# Mutating a nanobody against an Alphaproteobacteria transposase family protein

The target is a transposase family protein from Alphaproteobacteria, possibly a single domain of it.

Target sequence: MERRGSKRFAEQISQALRAEFGGNPSSVKTVARLVNANERAVKNWFDAVNGPNGEFLIRLCRHSDQVLETVLLLSGRTELVKIRNILCAKEKLRQILALLEEIESANPDS

Starting nanobody, numbered sequentially like the target: DVQLQASGGGSVQAGGSLRLSCVASQNIDDFILMGWYRQVPGSQRERVALIADDDTKYAGSVEGRFTISRDNAKNSIYLQMNNLKPEDSAVYYCRADDDDVYWGQGTQVTVSS

The two are predicted to dock like this:
């Protein structure tokens, strides 16, 4: 029998947490401090017993691109991950273009 | 208004070593987590190393080659990078977390074969 969607969510969040913070007891303590949650709840997230509620999920996304990417993948929005990477590359290109325009302005050919 | 200043990048031949430094403008005892991430154009930033209190975590691709450490007296964390490979070439960013997330400006590491 296929597992229910809530079990898949909990397993995917657990994998993201372990990839970001490691999977040992000290990681539970660290994440609990980061999101202001009790350690018992966080341990349950790491162990895939259950997933975080929406408020905690938002706080986790704030501290972890791994969790954010998991949410985007589970919601079917993989294009948003690619767009973020493209926007970072475009910003660097804009900085280069701005430098070239500055040089051109300083040395205009008449 | 937390500022993180990363330095120590540069060019090195494969097999070489580099040491990155990140100096915080405030006492690093106030952060819950600090670490190093890296990014190549067109990809997400990837976790390289994290430190929280006495615990360290590493990406599998750098484990055994990279070491993160902290010096509370100097408000700094370091990344000692040994046996560098061309695949390690990236912009390296330091990070610190309390209730918020702070990023330093990147420092370029280039490893040539």
């Amino acid at each position: 029998m296929e597992r229910r969607g809530s079990k898949r969510f909990a397993e995917q969040i657990s994998q993201a947490l372990r990839a970001e913070f490691g999977g040992n007891p000290s990681s539970v303590k660290t994440v609990a401090r980061l999101v202001n949650a009790n350690e018992r709840a966080v341990k349950n997230w790491f162990d895939a017993v259950n997933g975080p509620n929406g408020e905690f999920l938002i706080r986790l996304c704030r501290h972890s691109d791994q969790v954010l990417e998991t949410v985007l993948l589970l919601s079917g929005r993989t294009e948003l991950v690619k767009i973020r990477n493209i926007l970072c590359a475009k910003e660097k290109l804009r900085q280069i273009l701005a430098l070239l325009e500055e040089i051109e302005s300083a040395n205009p050919d008449s | 208004d937390v500022q993180l200043q990363a330095s120590g990048g540069g060019s090195v031949q494969a097999g070489g070593s580099l040491r990155l430094s990140c100096v915080a403008s405030q006492n690093i005892d106030d952060f819950i987590l600090m670490g190093w991430y890296r990014q190549v154009p067109g990809s997400q930033r990837e976790r390289v190393a994290l430190i929280a209190d006495d615990d360290t975590k590493y990406a599998g691709s750098v484990e055994g080659r990279f070491t993160i450490s902290r010096d509370n007296a100097k408000n700094s964390i370091y990344l000692q990078m040994n046996n560098l490979k061309p695949e390690d070439s990236a912009v390296y960013y330091c990070r610190a977390d309390d209730d918020d997330v702070y990023w330093g400006q990147g420092t370029q590491v280039t490893v040539s074969s």

All structures and binding effects described here are computational predictions, not experimental observations.

1. The first mutant is K57T, in the nanobody's CDR2. The lysine lies against target G22 and hydrogen-bonds to target N24 and S26. Computed binding goes up, and this mutant becomes the working design. Threonine keeps only the bond to N24, while framework Q44 and R47 gain contacts with target Q66 and F21, respectively. A short side chain probably fits beside this target loop more easily than a long, flexible one.

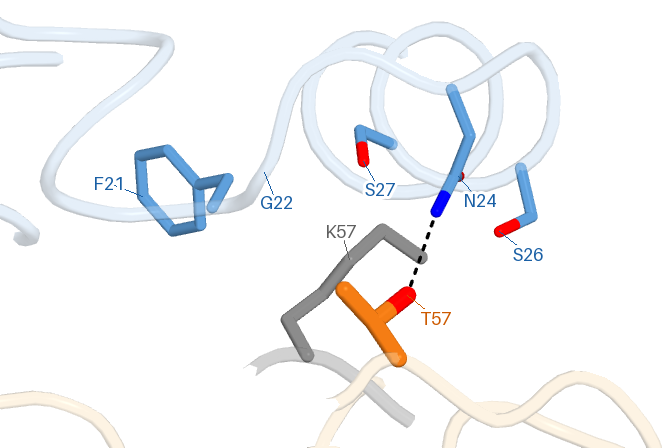
K57T near target G22, N24 and S26, with the old side chain gray, the new one orange and target residues blue. In every panel, a dashed line is a polar contact in that particular model; the text goes by what most predictions agree on, which may be fewer bonds.

2. D99E lengthens a CDR3 aspartate whose backbone hydrogen-bonds to target R62. Computed binding is essentially unchanged, so the working design keeps D99. The backbone bond shifts to target H63. Since the contact uses the main chain, side-chain length probably matters little.

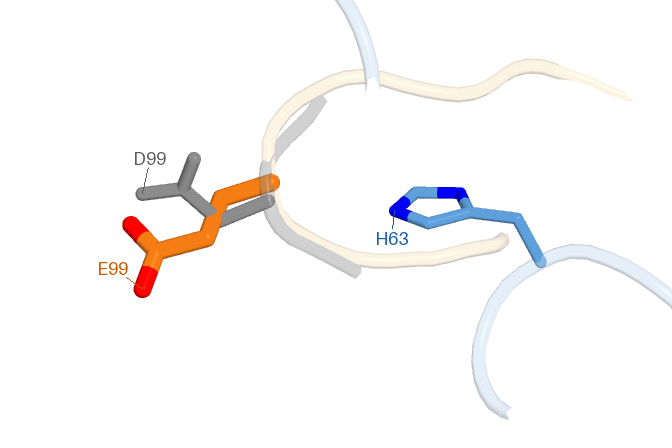
D99E beside target H63.

3. A52P and D55Y change two CDR2 residues, which rest against target T30 and S26, respectively. Computed binding goes down, and neither is kept. Both new residues touch the same partners, so the contacts do not explain the loss. Proline may strain the loop, or tyrosine may be too bulky.

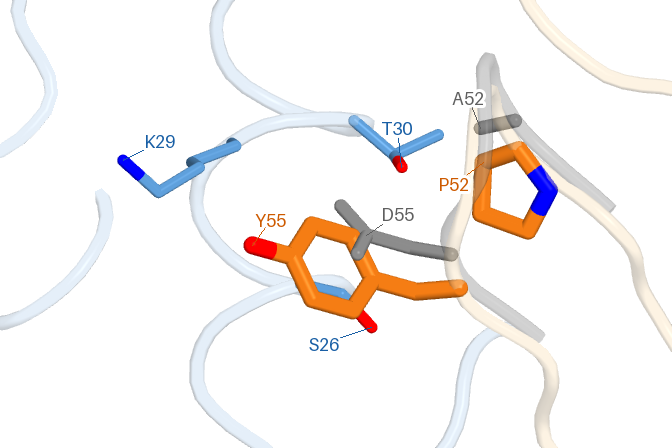
A52P and D55Y near target S26, K29 and T30.

4. A52D puts a charge on the alanine that touches target T30. Computed binding holds steady, and the alanine stays. The aspartate hydrogen-bonds to T30 and forms a salt bridge with target R33, but nanobody D53 loses its own bridge to R33. One ion pair seems simply to replace another.

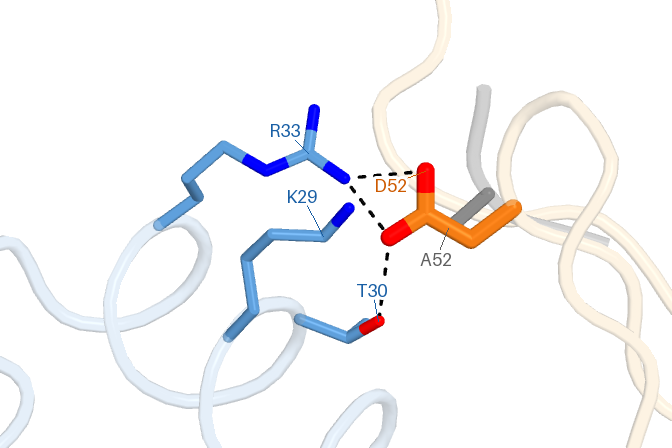
A52D with target K29, T30 and R33.

5. R95D reverses a charge in CDR3, where the arginine forms a salt bridge with target E20 and a hydrogen bond to the backbone of target H63. Computed binding goes down sharply, and the mutant is dropped. No reliable complex is predicted. Aspartate probably repels E20, and it cannot donate the backbone bond.

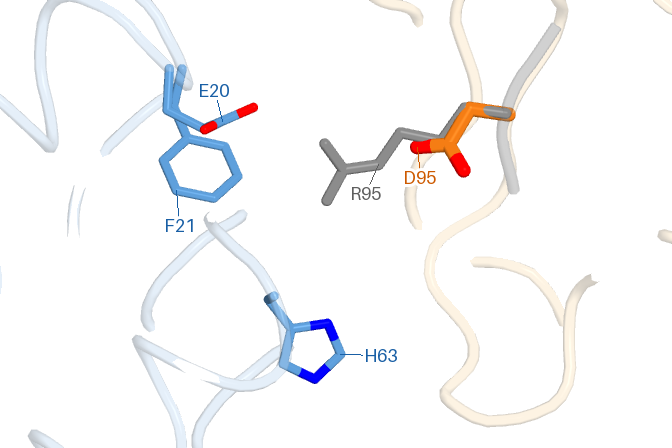
R95D, overlaid on the earlier design's pose, with target E20, F21 and H63.

6. A52H comes with D97N. The alanine touches target T30, while the CDR3 aspartate lies against target L34 and H63 and hydrogen-bonds to the latter. For this pair, computed binding goes down, and both are discarded. Histidine reaches target S26 and bonds to T30, while asparagine keeps the H63 bond but loses the snug contact there. Crowding in CDR2 or the lost charge in CDR3 could be responsible.

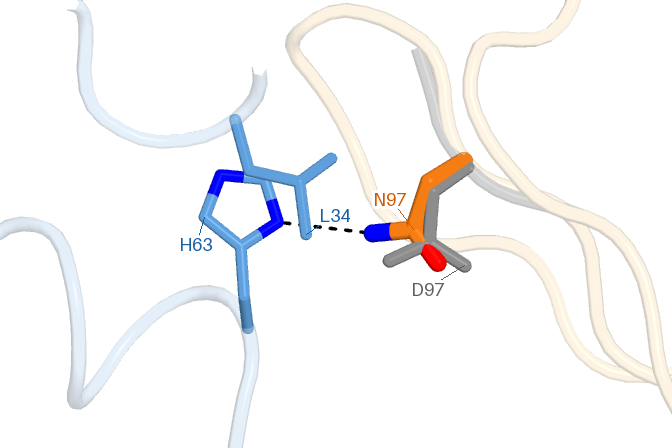
D97N beside target L34 and H63.

7. V101N replaces a CDR3 valine that sits against target H63. Computed binding goes down steeply, so the valine remains. The mutant has no dependable docked position. Asparagine is similar in size but polar, which suggests that the histidine ring needs a nonpolar partner here.

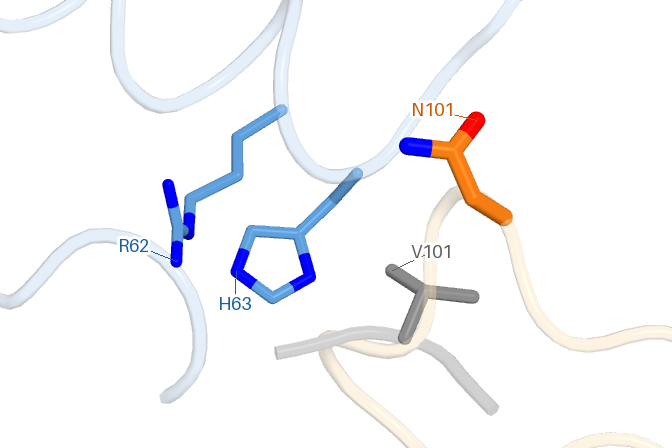
V101N, placed on the earlier design's pose, near target R62 and H63.

8. The next mutant combines D53Q with V101N. In the working design, CDR2 D53 forms salt bridges with target K29 and R33, and V101 touches target H63. Again computed binding goes down a long way, with no trustworthy complex, and the pair is dropped. V101N alone does as much, so we learn little about removing the charge at 53.

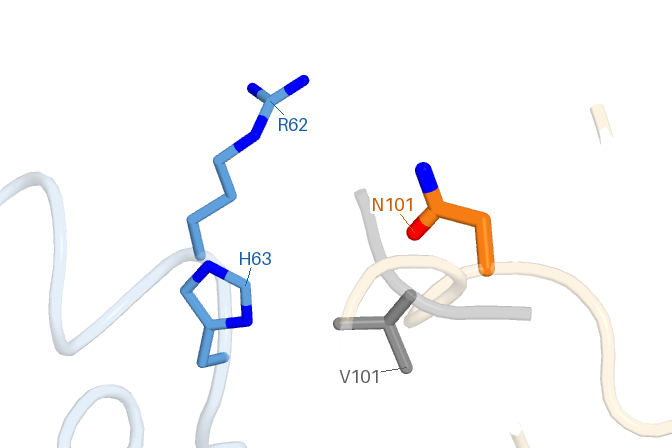
V101N near target R62 and H63, superimposed on the earlier design's pose.

9. I32S and T57F alter a CDR1 isoleucine that lies against target R33 and L34, and the threonine that bonds to target N24. Computed binding goes down heavily, and neither is retained. The binding position becomes uncertain. Serine would give up hydrophobic contact and phenylalanine cannot make the threonine's bond, but this mutant cannot separate the two effects.

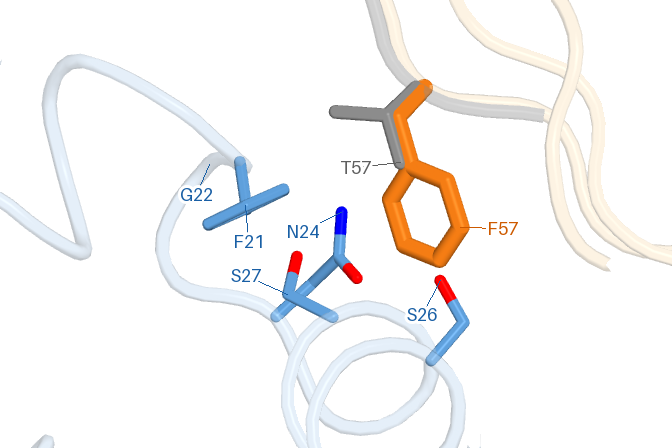
T57F, laid over the earlier design's pose, near target G22, N24 and S26.

10. I32A and L33P change neighbors in CDR1. The isoleucine touches target R33 and L34, and the leucine touches target F21 and T30. Computed binding goes down drastically, so both original residues stay. No arrangement of the complex is convincing. Both mutations shrink a hydrophobic side chain, and proline may also distort the backbone.

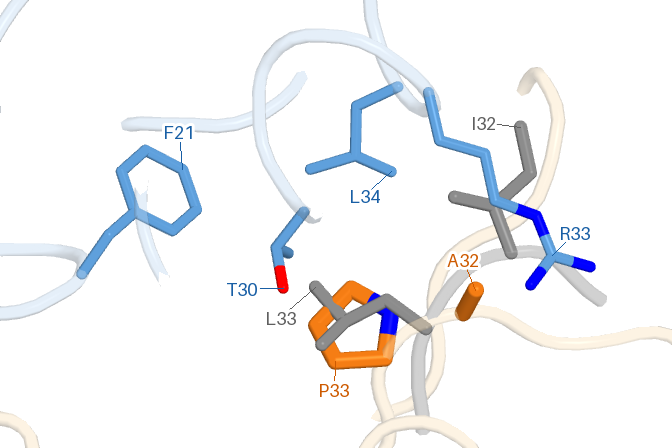
I32A and L33P with target F21, T30, R33 and L34.

11. T57F now appears alone, replacing the threonine that bonds to target N24. Computed binding goes down, and threonine is kept. The ring settles against target S26, S27 and T30, a mostly polar surface that probably offers little in exchange for the bulk. The loss is milder than in mutant 9, implying that I32S adds to the damage there.

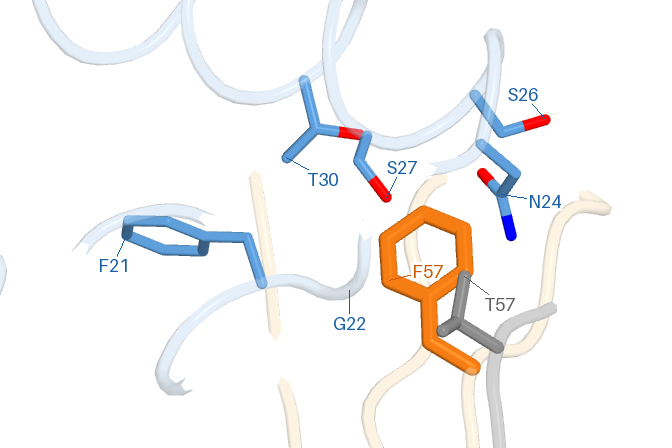
T57F among target N24, S26, S27 and T30.

12. L33I is paired with R95I. The leucine contacts target F21 and T30, and the arginine holds target E20 and the backbone of target H63. Computed binding goes down severely, and the working design stands. No credible complex emerges. Isoleucine at 95 can make neither polar contact, which fits the R95D result, although the changed branching at 33 may also contribute.

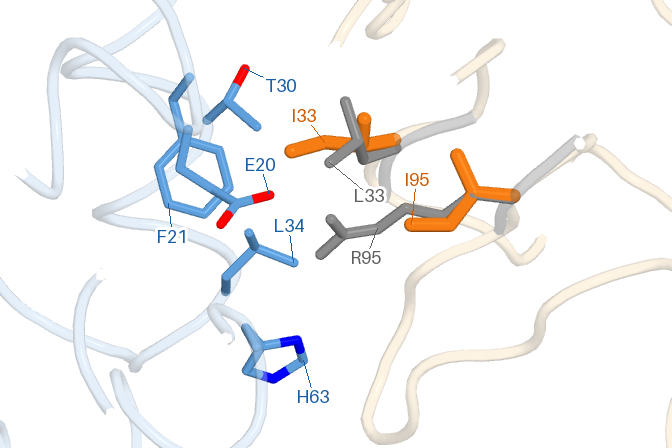
L33I and R95I, set on the earlier design's pose, with target E20, F21, T30 and H63.

13. T57G removes the side chain from the threonine bonded to target N24. Computed binding stays about level, and T57 remains. Glycine only grazes N24, while nanobody Y37 and R47 rearrange their bonds to the target backbone. The N24 bond therefore looks dispensable. With threonine and glycine both ahead of lysine and phenylalanine, small size is the likelier requirement.

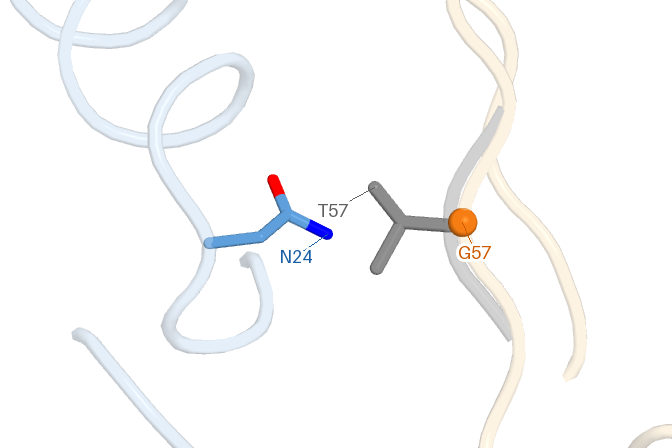
T57G beside target N24, with the old binder laid onto the new pose.

14. D100R and V101M change adjacent CDR3 residues. The aspartate forms a salt bridge with target R62, and the valine rests against target H63. Computed binding goes up, and both mutations join K57T in the working design. The bridge is gone and arginine only brushes H63, while methionine maintains the nonpolar contact with it. Framework Y37 and R47 gain hydrogen bonds to the target backbone along R18 to E20. The nanobody may be seated better, but neither mutation can be credited individually.

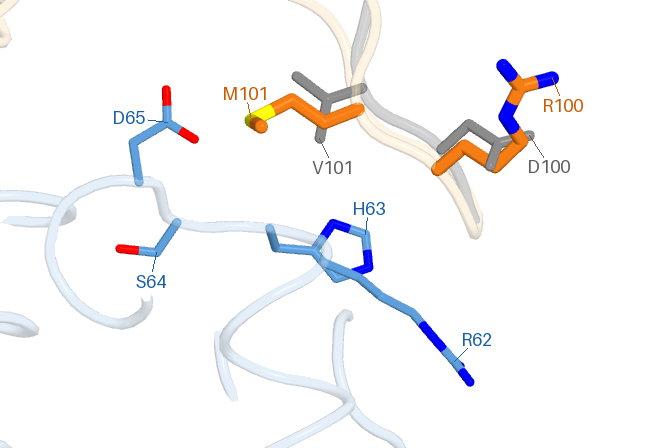
D100R and V101M near target R62, H63, S64 and D65.

15. T56A in CDR2 comes with D98L in CDR3. The threonine has only a glancing contact with target N24, as does the aspartate with target L34 and H63. Computed binding goes down, so neither is adopted. Alanine makes no lasting contact, leucine stays peripheral, and nanobody R47 loses its bond to the target E20 backbone. These contacts explain little, and altered loop shapes are one possibility.

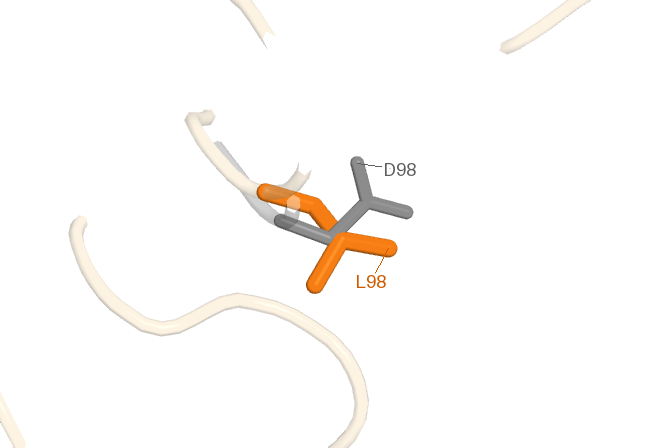
D98L, with no target residue close enough to be drawn.

16. L50F and M101H replace the CDR2 leucine against target F21 and the methionine against target H63. Computed binding goes down by a large margin, and the pair is set aside. Phenylalanine still meets F21, but histidine only skims target R62 and H63, and the backbone bonds gained in mutant 14 disappear. A polar residue at 101 is suspect after V101N, though the larger ring at 50 could also displace the framework.

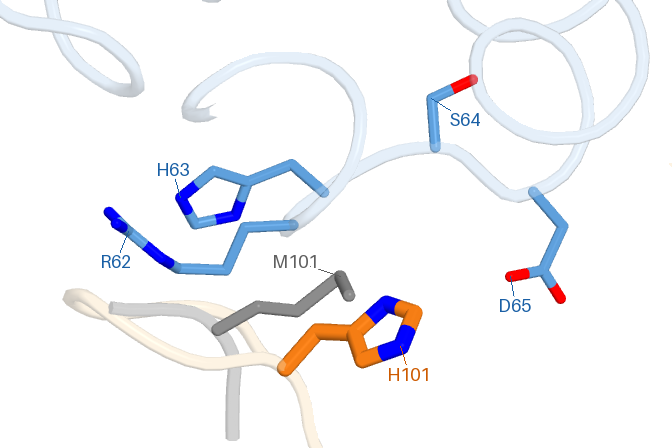
M101H near target R62, H63, S64 and D65.

17. L33W enlarges the CDR1 leucine that contacts target F21 and T30. Computed binding goes down sharply, and leucine stays. The prediction gives no reliable placement. Tryptophan is hydrophobic too, so the likely problem is that its rigid rings do not fit the space.

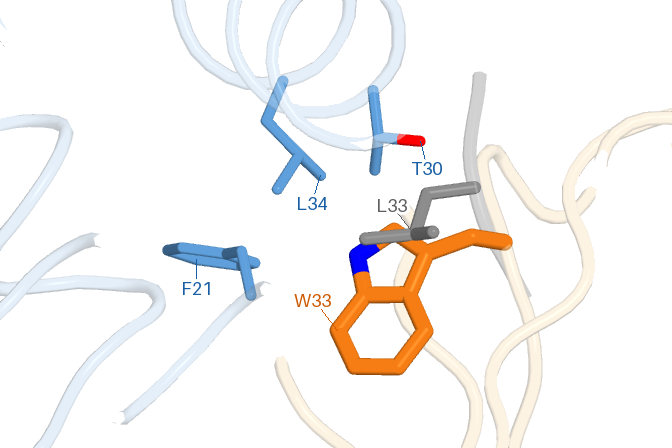
L33W with target F21, T30 and L34.

18. L33P, this time alone, replaces the same leucine beside target F21 and T30. Computed binding goes down steeply, with no dependable complex, and the mutant is dropped. Proline could thus account for mutant 10 by itself. Both smaller and larger replacements fare badly, suggesting that leucine's shape matters.

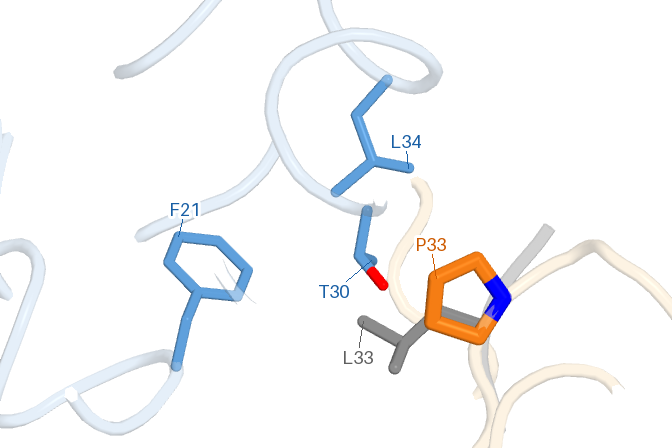
L33P, overlaid on the earlier design's pose, near target F21, T30 and L34.

19. L50I and D97E are both conservative mutations. The leucine touches target F21, and the aspartate touches target L34 and H63, hydrogen-bonding to the histidine. Computed binding goes down greatly, and neither is carried forward. The F21 and H63 contacts survive, but glutamate leaves L34, and framework Y37 and R47 lose hydrogen bonds to target A19 and E20. Either change in shape may shift the nanobody off those partners.

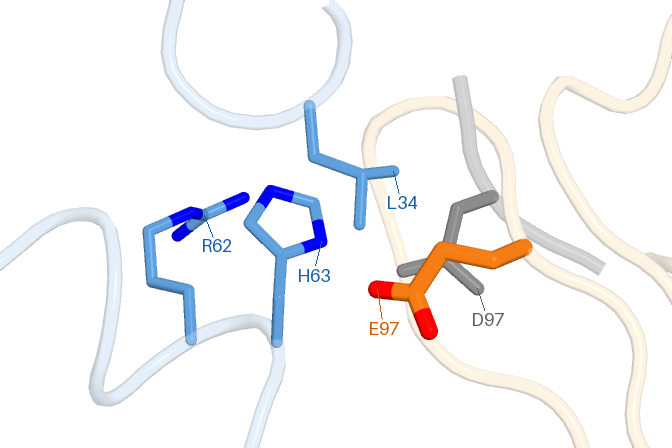
D97E near target L34, R62 and H63.

The best design overall is mutant 14, carrying K57T, D100R and V101M. Its modelled interface is confident, and its computed binding is far above that of the starting nanobody.

Final sequence: DVQLQASGGGSVQAGGSLRLSCVASQNIDDFILMGWYRQVPGSQRERVALIADDDTTYAGSVEGRFTISRDNAKNSIYLQMNNLKPEDSAVYYCRADDDRMYWGQGTQVTVSS

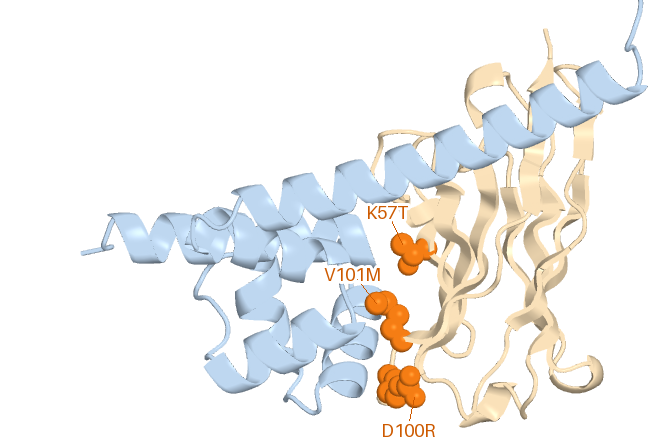
The final complex, with the target pale blue, the nanobody pale orange and the side chains that differ from the start as orange spheres.

For this target, the predictions favor a closely fitted hydrophobic patch surrounded by polar anchors. Nanobody I32, L33 and L50 cover target F21, T30, R33 and L34, with the clearest evidence for leucine at 33. Nanobody R95 supplies a positive charge for target E20 and a donor for the target H63 backbone, while framework Y37 and R47 hydrogen-bond along target R18 to E20. Target H63 is best met by a nonpolar side chain at 101, with methionine alongside R100 in the best design, and by aspartate at 97. In CDR2, position 57 should be small, and acidic D53 and D55 complement target R33 and K29.

The predictions disfavor losing the arginine at 95, polar residues at 101, proline or tryptophan at 33, and bulk at 57. Changes at 32, 50 and 97 also warrant caution, although each appears only in double mutants.